Sequence changes in a minibinder against a SWIM zinc finger family protein

The target was a SWIM zinc finger family protein from Enorma, with the sequence: MKNLRPVGKGAFDAEVEGSANLPYTVHVDTAHVRQSYCDCPHAAGTRRICKHMVATVFAAYPQQIDAFKWEVEQAELEYKREEEAHRAELVRYVNSLKKGELRKALLDALIELEERRDRWW

The starting design was a 76-residue minibinder, with the sequence: SPRRLIALLILLAALASGESQRIVVAMVPTPSFREFMSPEQRELAEKLVEAARRGDERSARKYASRLRDSLEKEFQ

The predicted pose of the binder on its target:
């Protein structure tokens, strides 16, 4: 990315490298998204949003991107803690079962696993 | 607002990548992303999370596609 520059309130211009030898020209307007454009093959002459426009928005607001990255990271950690807690609960449950109950639970789980594989077909 | 646009673009990028399904399932219930979704989009997000957690890949892809399409309409 080159020459990221503000061109109005919440609007930015930049040149973004693509698959071609020449960079693509990008204009993003965060208040009027439909006025955004890029001359890349995906977006040129269309209203589609391309990855070059997204990269330009993300580069224009680095502190907000970092804040969202932090929130996503915290969400992933909380999800992992919830998984660990659930696994510990399952271990306690399994350890509380008598031999007959254990065999029944194992059979039910194996049948469920086979049913899931069949559904993917 | 730039914050809303950034949040929605992050959601779209995550939904477009198959490698980020775990990230999407953790992300969509969080308040910072949920607050910018419509009630209809929140319902799709909840169905996506439920399908992914029960291992129903076909339903999860369906709801992810519908959520992505709904979010893309925000920019049209």
């Amino acid at each position: 990315m080159k020459n990221l520059r503000p061109v109005g309130k919440g609007a930015f211009d930049a040149e973004v490298e693509g698959s071609a030898n020449l960079p693509y020209t990008v204009h993003v307007d965060t208040a009027h998204v439909r006025q955004s454009y890029c001359d890349c093959p995906h977006a040129a002459g269309t209203r589609r949003i391309c990855k070059h426009m997204v990269a330009t928005v993300f580069a224009a607001y680095p502190q907000q991107i970092d804040a969202f990255k932090w929130e996503v990271e915290q969400a992933e950690l909380e999800y992992k803690r919830e998984e660990e807690a659930h696994r510990a609960e399952l271990v306690r449950y399994v350890n509380s079962l008598k031999k007959g109950e254990l065999r029944k639970a194992l059979l039910d789980a194996l049948i469920e696993l086979e049913e899931r594989r069949d559904r993917w077909w | 607002s730039p914050r809303r646009l950034i949040a929605l673009l992050i959601l779209l990028a995550a939904l477009a990548s198959g490698e980020s399904q775990r990230i999407v399932v953790a992300m969509v219930p969080t308040p910072s992303f949920r607050e910018f979704m419509s009630p209809e989009q929140r319902e799709l997000a909840e169905k996506l999370v439920e399908a992914a957690r029960r291992g129903d890949e076909r339903s999860a892809r369906k709801y992810a596609s519908r959520l992505r399409d709904s979010l893309e309409k925000e920019f049209q």

The site was largely helical. The binder's first helix lay against target residues T30, V33, V57, F58, Y61, Q64 and F68, while its second followed V72, A75, E76 and Y79. Its third helix met target F68, E71 and V72, and its C-terminus reached V33, R34 and I49. All structures, and the effect of every edit, were inferred from computational predictions rather than measured. Each mutant was made from the best design so far, and its edits were carried forward only where stated.

The first mutant combined I6→V and A7→R in the first helix, where I6 had rested against target Y61, Q64 and F68, and A7 against F68. Its predicted association with the target was strongly disfavored relative to the starting design. No reliable binding arrangement emerged. Either the shorter branch at position 6 or the long, charged chain at position 7 could have disturbed the fit around F68.

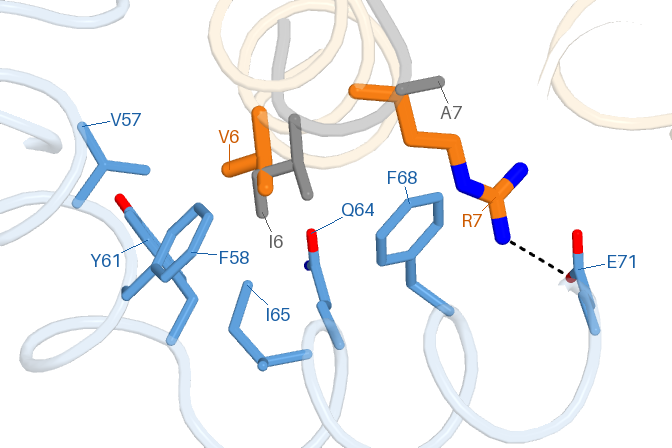
Binder edits I6→V and A7→R beside target Y61, Q64 and F68, with old side chains in gray, new ones in orange and target residues in blue. These views use one predicted model apiece and draw its polar contacts as dashes; the text follows the consensus of the predictions, so the two can differ.

I6→K was paired with F75→M, replacing the isoleucine beside target Y61, Q64 and F68 and a fifth-helix phenylalanine that touched target V33 and I49. Predicted affinity was severely compromised, and the binder could not be placed with confidence. Burying a lysine charge among aromatic rings was a plausible cost, although the lost phenylalanine may also have mattered.

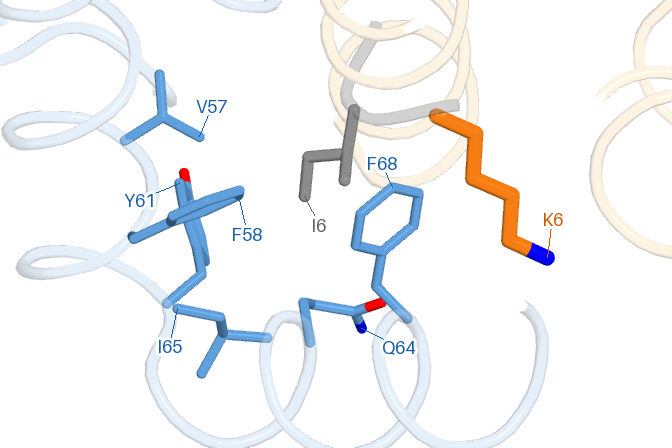
Binder edit I6→K among target V57, F58, Y61, Q64, I65 and F68.

R3→T and L5→Y altered the start of the first helix. R3 had contacted target F68 and formed a backbone hydrogen bond with Q64, while L5 had touched target T30, V33 and V57. With both edits in the sequence, expected affinity was much lower. T3 only grazed its former partners, and Y5 hydrogen-bonded to target S36 but left V57. Nearby contacts were redistributed, with binder L9 gaining target I49 and losing F58, which suggested that the helix had shifted into a poorer fit.

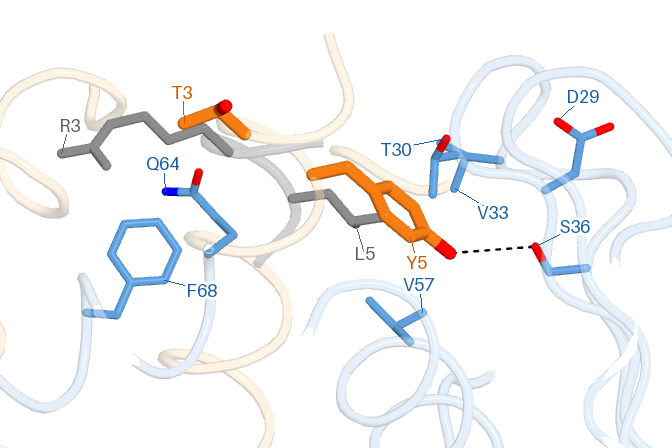
Binder edits R3→T and L5→Y near target T30, V33, S36, V57, Q64 and F68.

A7→R was then made alone, replacing the methyl group that faced target F68. Versus the best design so far, still the starting sequence, this mutant was predicted to bind far worse. Its placement was too uncertain to interpret, but arginine here was sufficient for a large loss, probably because the helix passed too close to the ring to accommodate it.

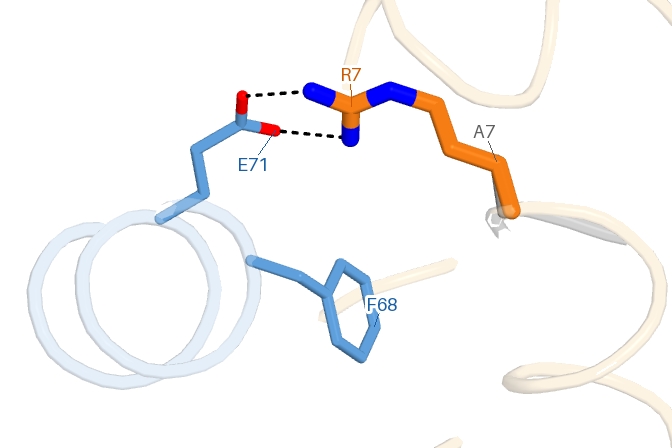
Binder edit A7→R beside target F68 and E71.

In the second helix, I23→K replaced an isoleucine that lay against target E76. The modelled association was favored over that of the best design so far, and the edit was carried forward. K23 touched both target V72 and E76, and binder T30 gained contact with target E71. Lysine plausibly suited this mixed surface by offering methylene groups to the valine and a positive charge near the glutamate, although no salt bridge was seen.

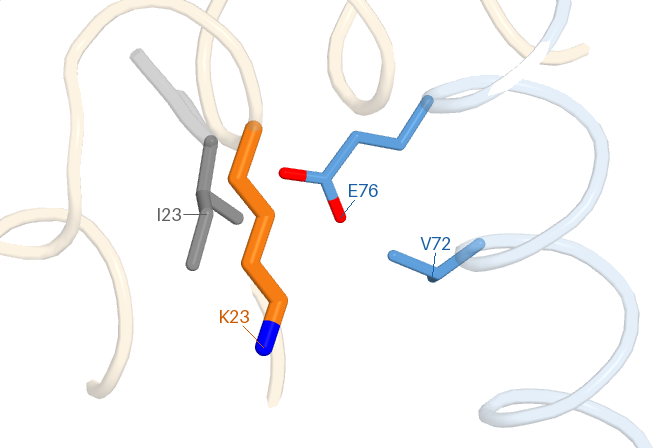
Binder edit I23→K beside target V72 and E76.

The next mutant carried K23→L and F75→Y. In the updated design, K23 spanned target V72 and E76, and F75 touched target I49. Computed affinity was greatly reduced. L23 made only glancing contact, and Y75 met target V33 instead of I49. The second helix also lost its contacts with target Y79 and the salt bridge from binder R22 to target E83. That loosening pointed toward position 23, but the edits were not tested separately.

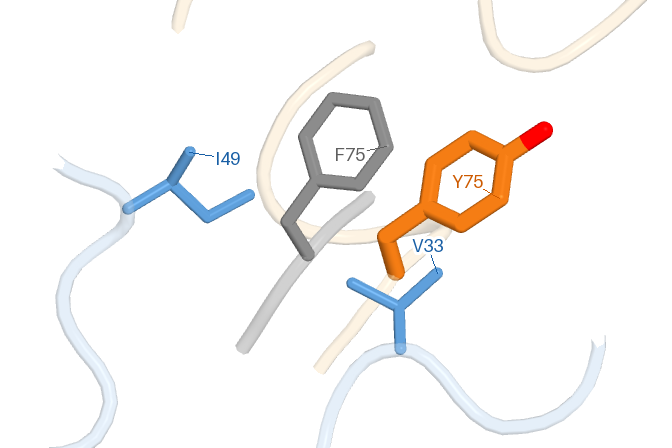
Binder edit F75→Y beside target V33 and I49.

A7→R was applied to the K23 design, in which the alanine still faced target F68. Once arginine was present, predicted affinity was far lower, and no dependable complex was obtained. The lysine on the second helix apparently could not offset crowding on the first.

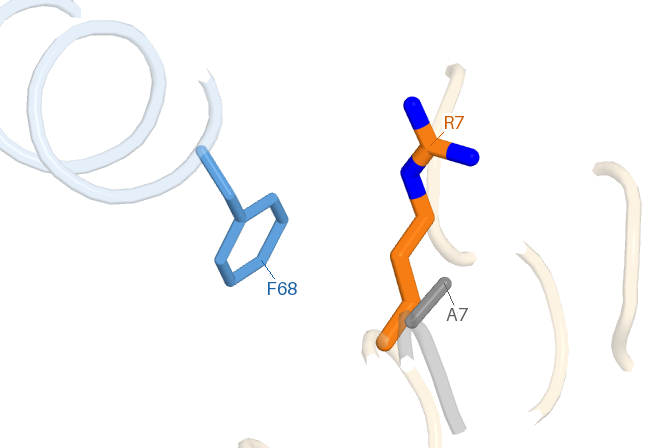
Binder edit A7→R next to target F68.

A7→K and V25→R together replaced nonpolar residues that lay against target F68 and Y79, respectively. Compared with the best design so far, the mutant was expected to bind much more weakly. K7 still reached F68, and R25 added a hydrogen bond to Y79. However, binder K23 lost target V72, binder T30 lost E71, and binder F33 lost F68. The longer side chains may have held their own partners while pushing neighboring parts of the binder away.

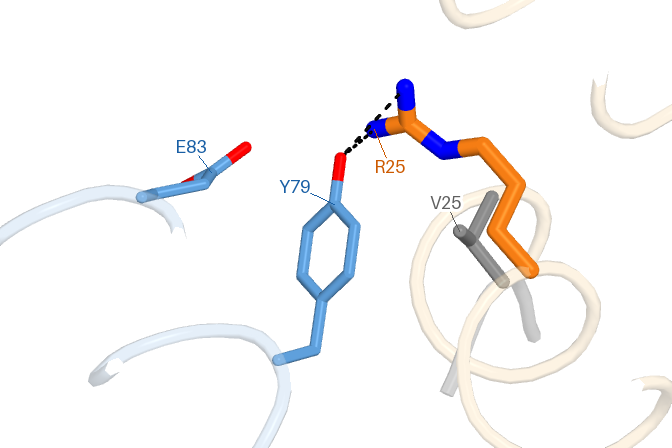
Binder edit V25→R near target Y79 and E83.

I10→N was combined with K23→T. In the first helix, I10 had bridged target F58 and F68, while K23 had lain along target V72 and E76. For this binder, association was predicted to be heavily disfavored relative to the best design so far. No trustworthy contacts could be assigned. A polar amide would be poorly compensated between phenylalanines, and threonine lacks the reach and charge of lysine, so either edit could have contributed.

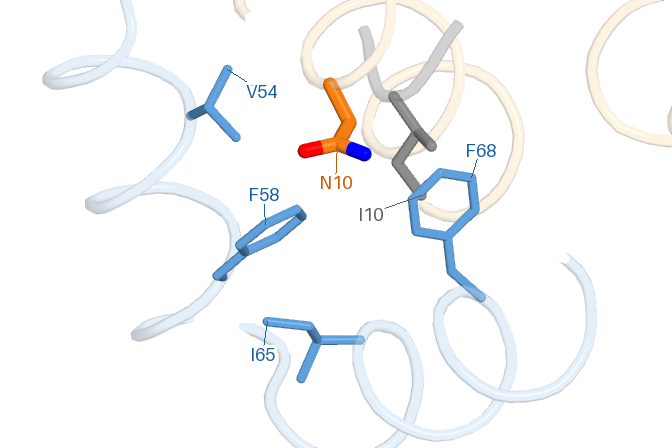
Binder edit I10→N among target V54, F58, I65 and F68.

S17→A changed a loop residue that had no persistent contact with the target. Predicted affinity was essentially unaltered, and the edit was not retained. Alanine likewise found no regular partner. Elsewhere, binder R54 gained a backbone hydrogen bond with target R116, and binder T30 lost target E71. The serine hydroxyl seemed to contribute little to the interface.

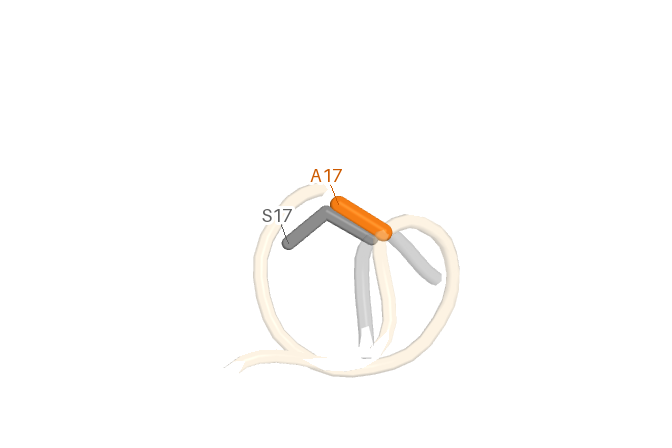
Binder edit S17→A, with no target residue close enough to be drawn.

L9→V and Q76→E followed. L9, in the first helix, had nestled among target I49, V54, V57 and F58, and the terminal Q76 had formed a backbone hydrogen bond with target R34. With these edits in place, modelled affinity fell sharply. E76 preserved the hydrogen bond, whereas V9 reached only V54 and F58, and binder T30 lost target E71. Incomplete filling of the hydrophobic patch was the more visible explanation, though an effect of the added charge could not be excluded.

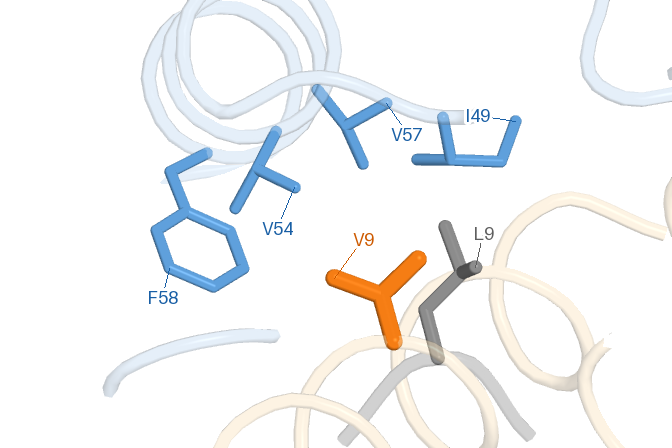
Binder edit L9→V among target I49, V54, V57 and F58.

I6→A alone shortened the side chain that contacted target Y61, Q64 and F68. Against the best design so far, it was predicted to bind far less well. A6 touched only target I65, while binder L5 lost target V33 and binder L9 lost target F58. The bulk of isoleucine therefore appeared both to cover its own patch and to help seat the surrounding helix.

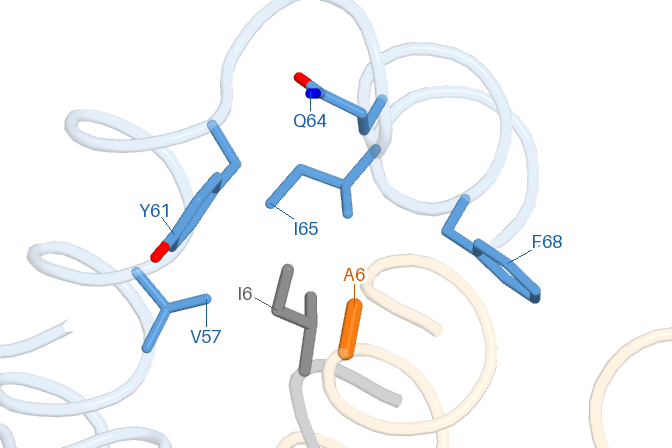
Binder edit I6→A near target V57, Y61, Q64, I65 and F68.

I10→M was introduced with E74→Q. I10 had contacted target F58 and F68, whereas E74, in the fifth helix, had no consistent target partner. The computed association was favored over that of the best design so far, and both edits were carried forward alongside K23. M10 kept the aromatic contacts, binder I6 gained target I65, and Q74 lightly brushed target R34, although binder A26 lost target Y79. Flexible methionine may have fitted the rings better, and removing a negative charge may also have had an effect, but neither edit could be credited alone.

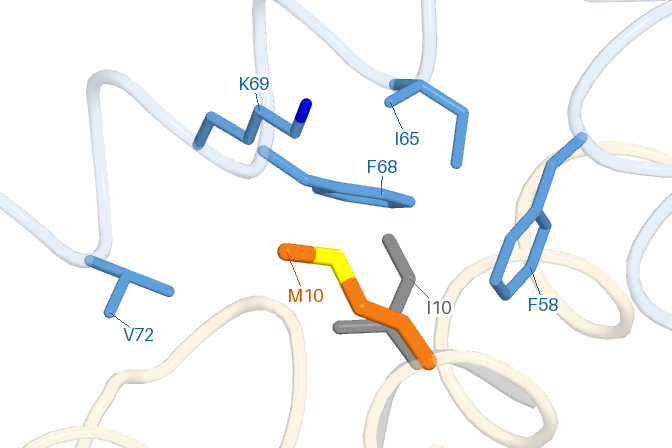
Binder edit I10→M among target F58, I65, F68, K69 and V72.

On this background, L9→V was paired with K23→H. L9 had covered target I49, V54, V57 and F58, and K23 had touched target V72 and E76. Expected affinity was compromised. V9 again fell short of I49 and V57, while H23 hydrogen-bonded to E76 but left V72, and binder V25 lost target Y79. The new hydrogen bond apparently did not repay the nonpolar contact lost across these positions.

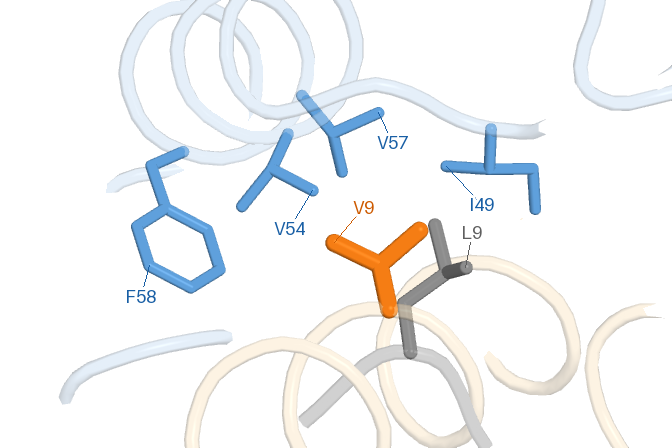
Binder edit L9→V beside target I49, V54, V57 and F58.

Another mutant combined I6→Y with R53→V. I6 had lain among target Y61, Q64, I65 and F68, while R53, in the fourth helix, had touched target Y79 and formed a salt bridge with E82. Once both edits were made, predicted affinity was much lower, and the binder had no well-defined position. Tyrosine may have overfilled the space at position 6, and valine could not preserve the salt bridge, but their shares of the loss were unresolved.

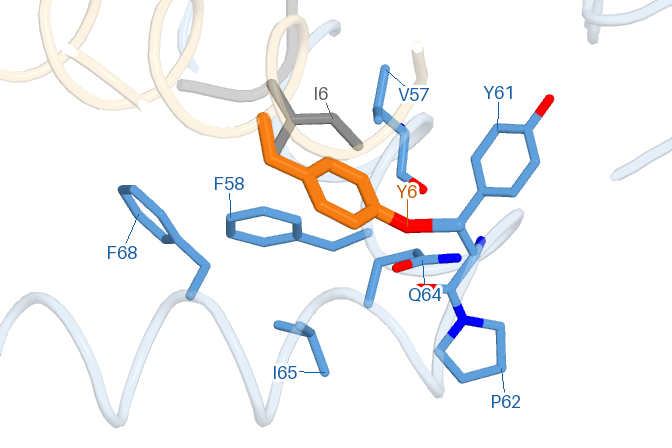
Binder edit I6→Y among target V57, F58, Y61, Q64, I65 and F68.

L5→F and A7→R enlarged residues that had touched target T30 and V33, and target F68, respectively. Versus the best design so far, the mutant was computed to bind far worse. It yielded no credible arrangement on the target. Arginine at position 7 had already produced large losses alone, so little could be concluded about phenylalanine at position 5.

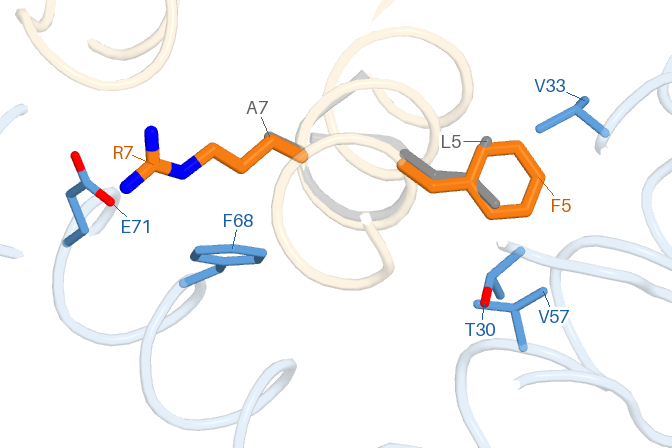
Binder edits L5→F and A7→R near target T30, V33, V57, F68 and E71.

A7→R was also made alone in the design containing M10, K23 and Q74, where alanine remained against target F68. Predicted association was strongly disfavored relative to the best design so far. This time R7 could be seen contacting F68, but binder L9 lost target I49, binder K23 lost V72, and binder S32 lost F68. These scattered losses were consistent with a long side chain wedging the surfaces apart.

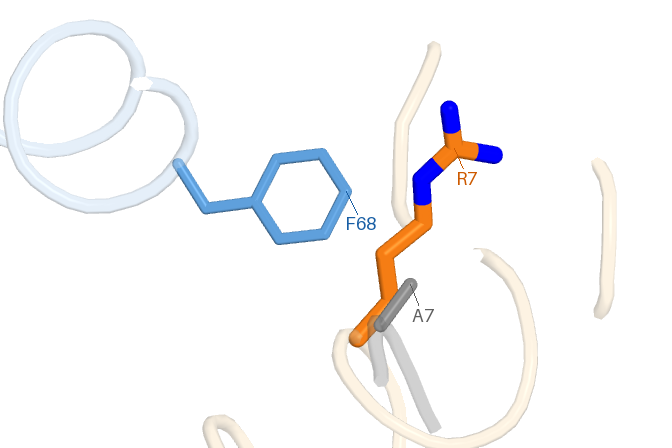
Binder edit A7→R with target F68.

The best design overall carried I10→M, I23→K and E74→Q. Its interface was modelled with confidence, and it was predicted to bind far better than the starting design.

Its sequence was: SPRRLIALLMLLAALASGESQRKVVAMVPTPSFREFMSPEQRELAEKLVEAARRGDERSARKYASRLRDSLEKQFQ

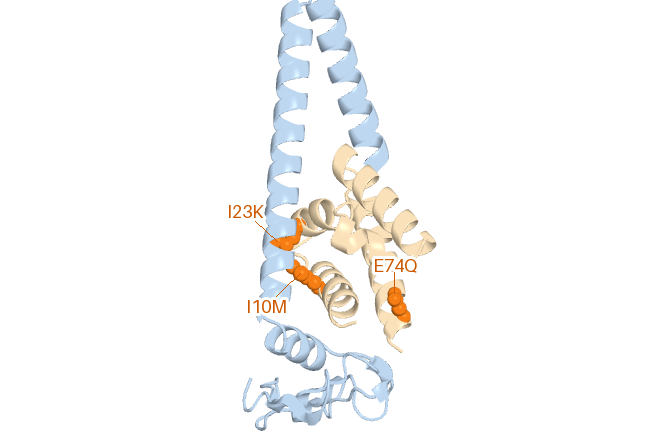
The whole final complex, with the target in pale blue, the binder in pale orange and the side chains changed by I10→M, I23→K and E74→Q as orange spheres.

For this target, the predictions favored a closely fitted, nonpolar first helix. Its core comprised isoleucine at binder position 6 against target Y61, Q64, I65 and F68, alanine at 7 against F68, leucine at 9 against I49, V54, V57 and F58, and a hydrophobic residue such as methionine at 10 between F58 and F68. On the second helix, they favored lysine at 23, long and positively charged, beside target V72 and E76. Binder S32, R53 and Q76 supplied polar links to target E71, E82 and R34, although their individual value was not established.

The clearest things to avoid were arginine at binder position 7 and truncation to alanine at 6, since each was tested alone. Paired edits also argued, less directly, against lysine at 7, charged or aromatic residues at 6, a shorter chain at 9, a polar amide at 10, and replacing the lysine at 23. Mutants that gained a hydrogen bond while losing established nonpolar contacts fared poorly, so the predictions favored preserving the hydrophobic fit around target F58 and F68 and placing positive charge beside target E76.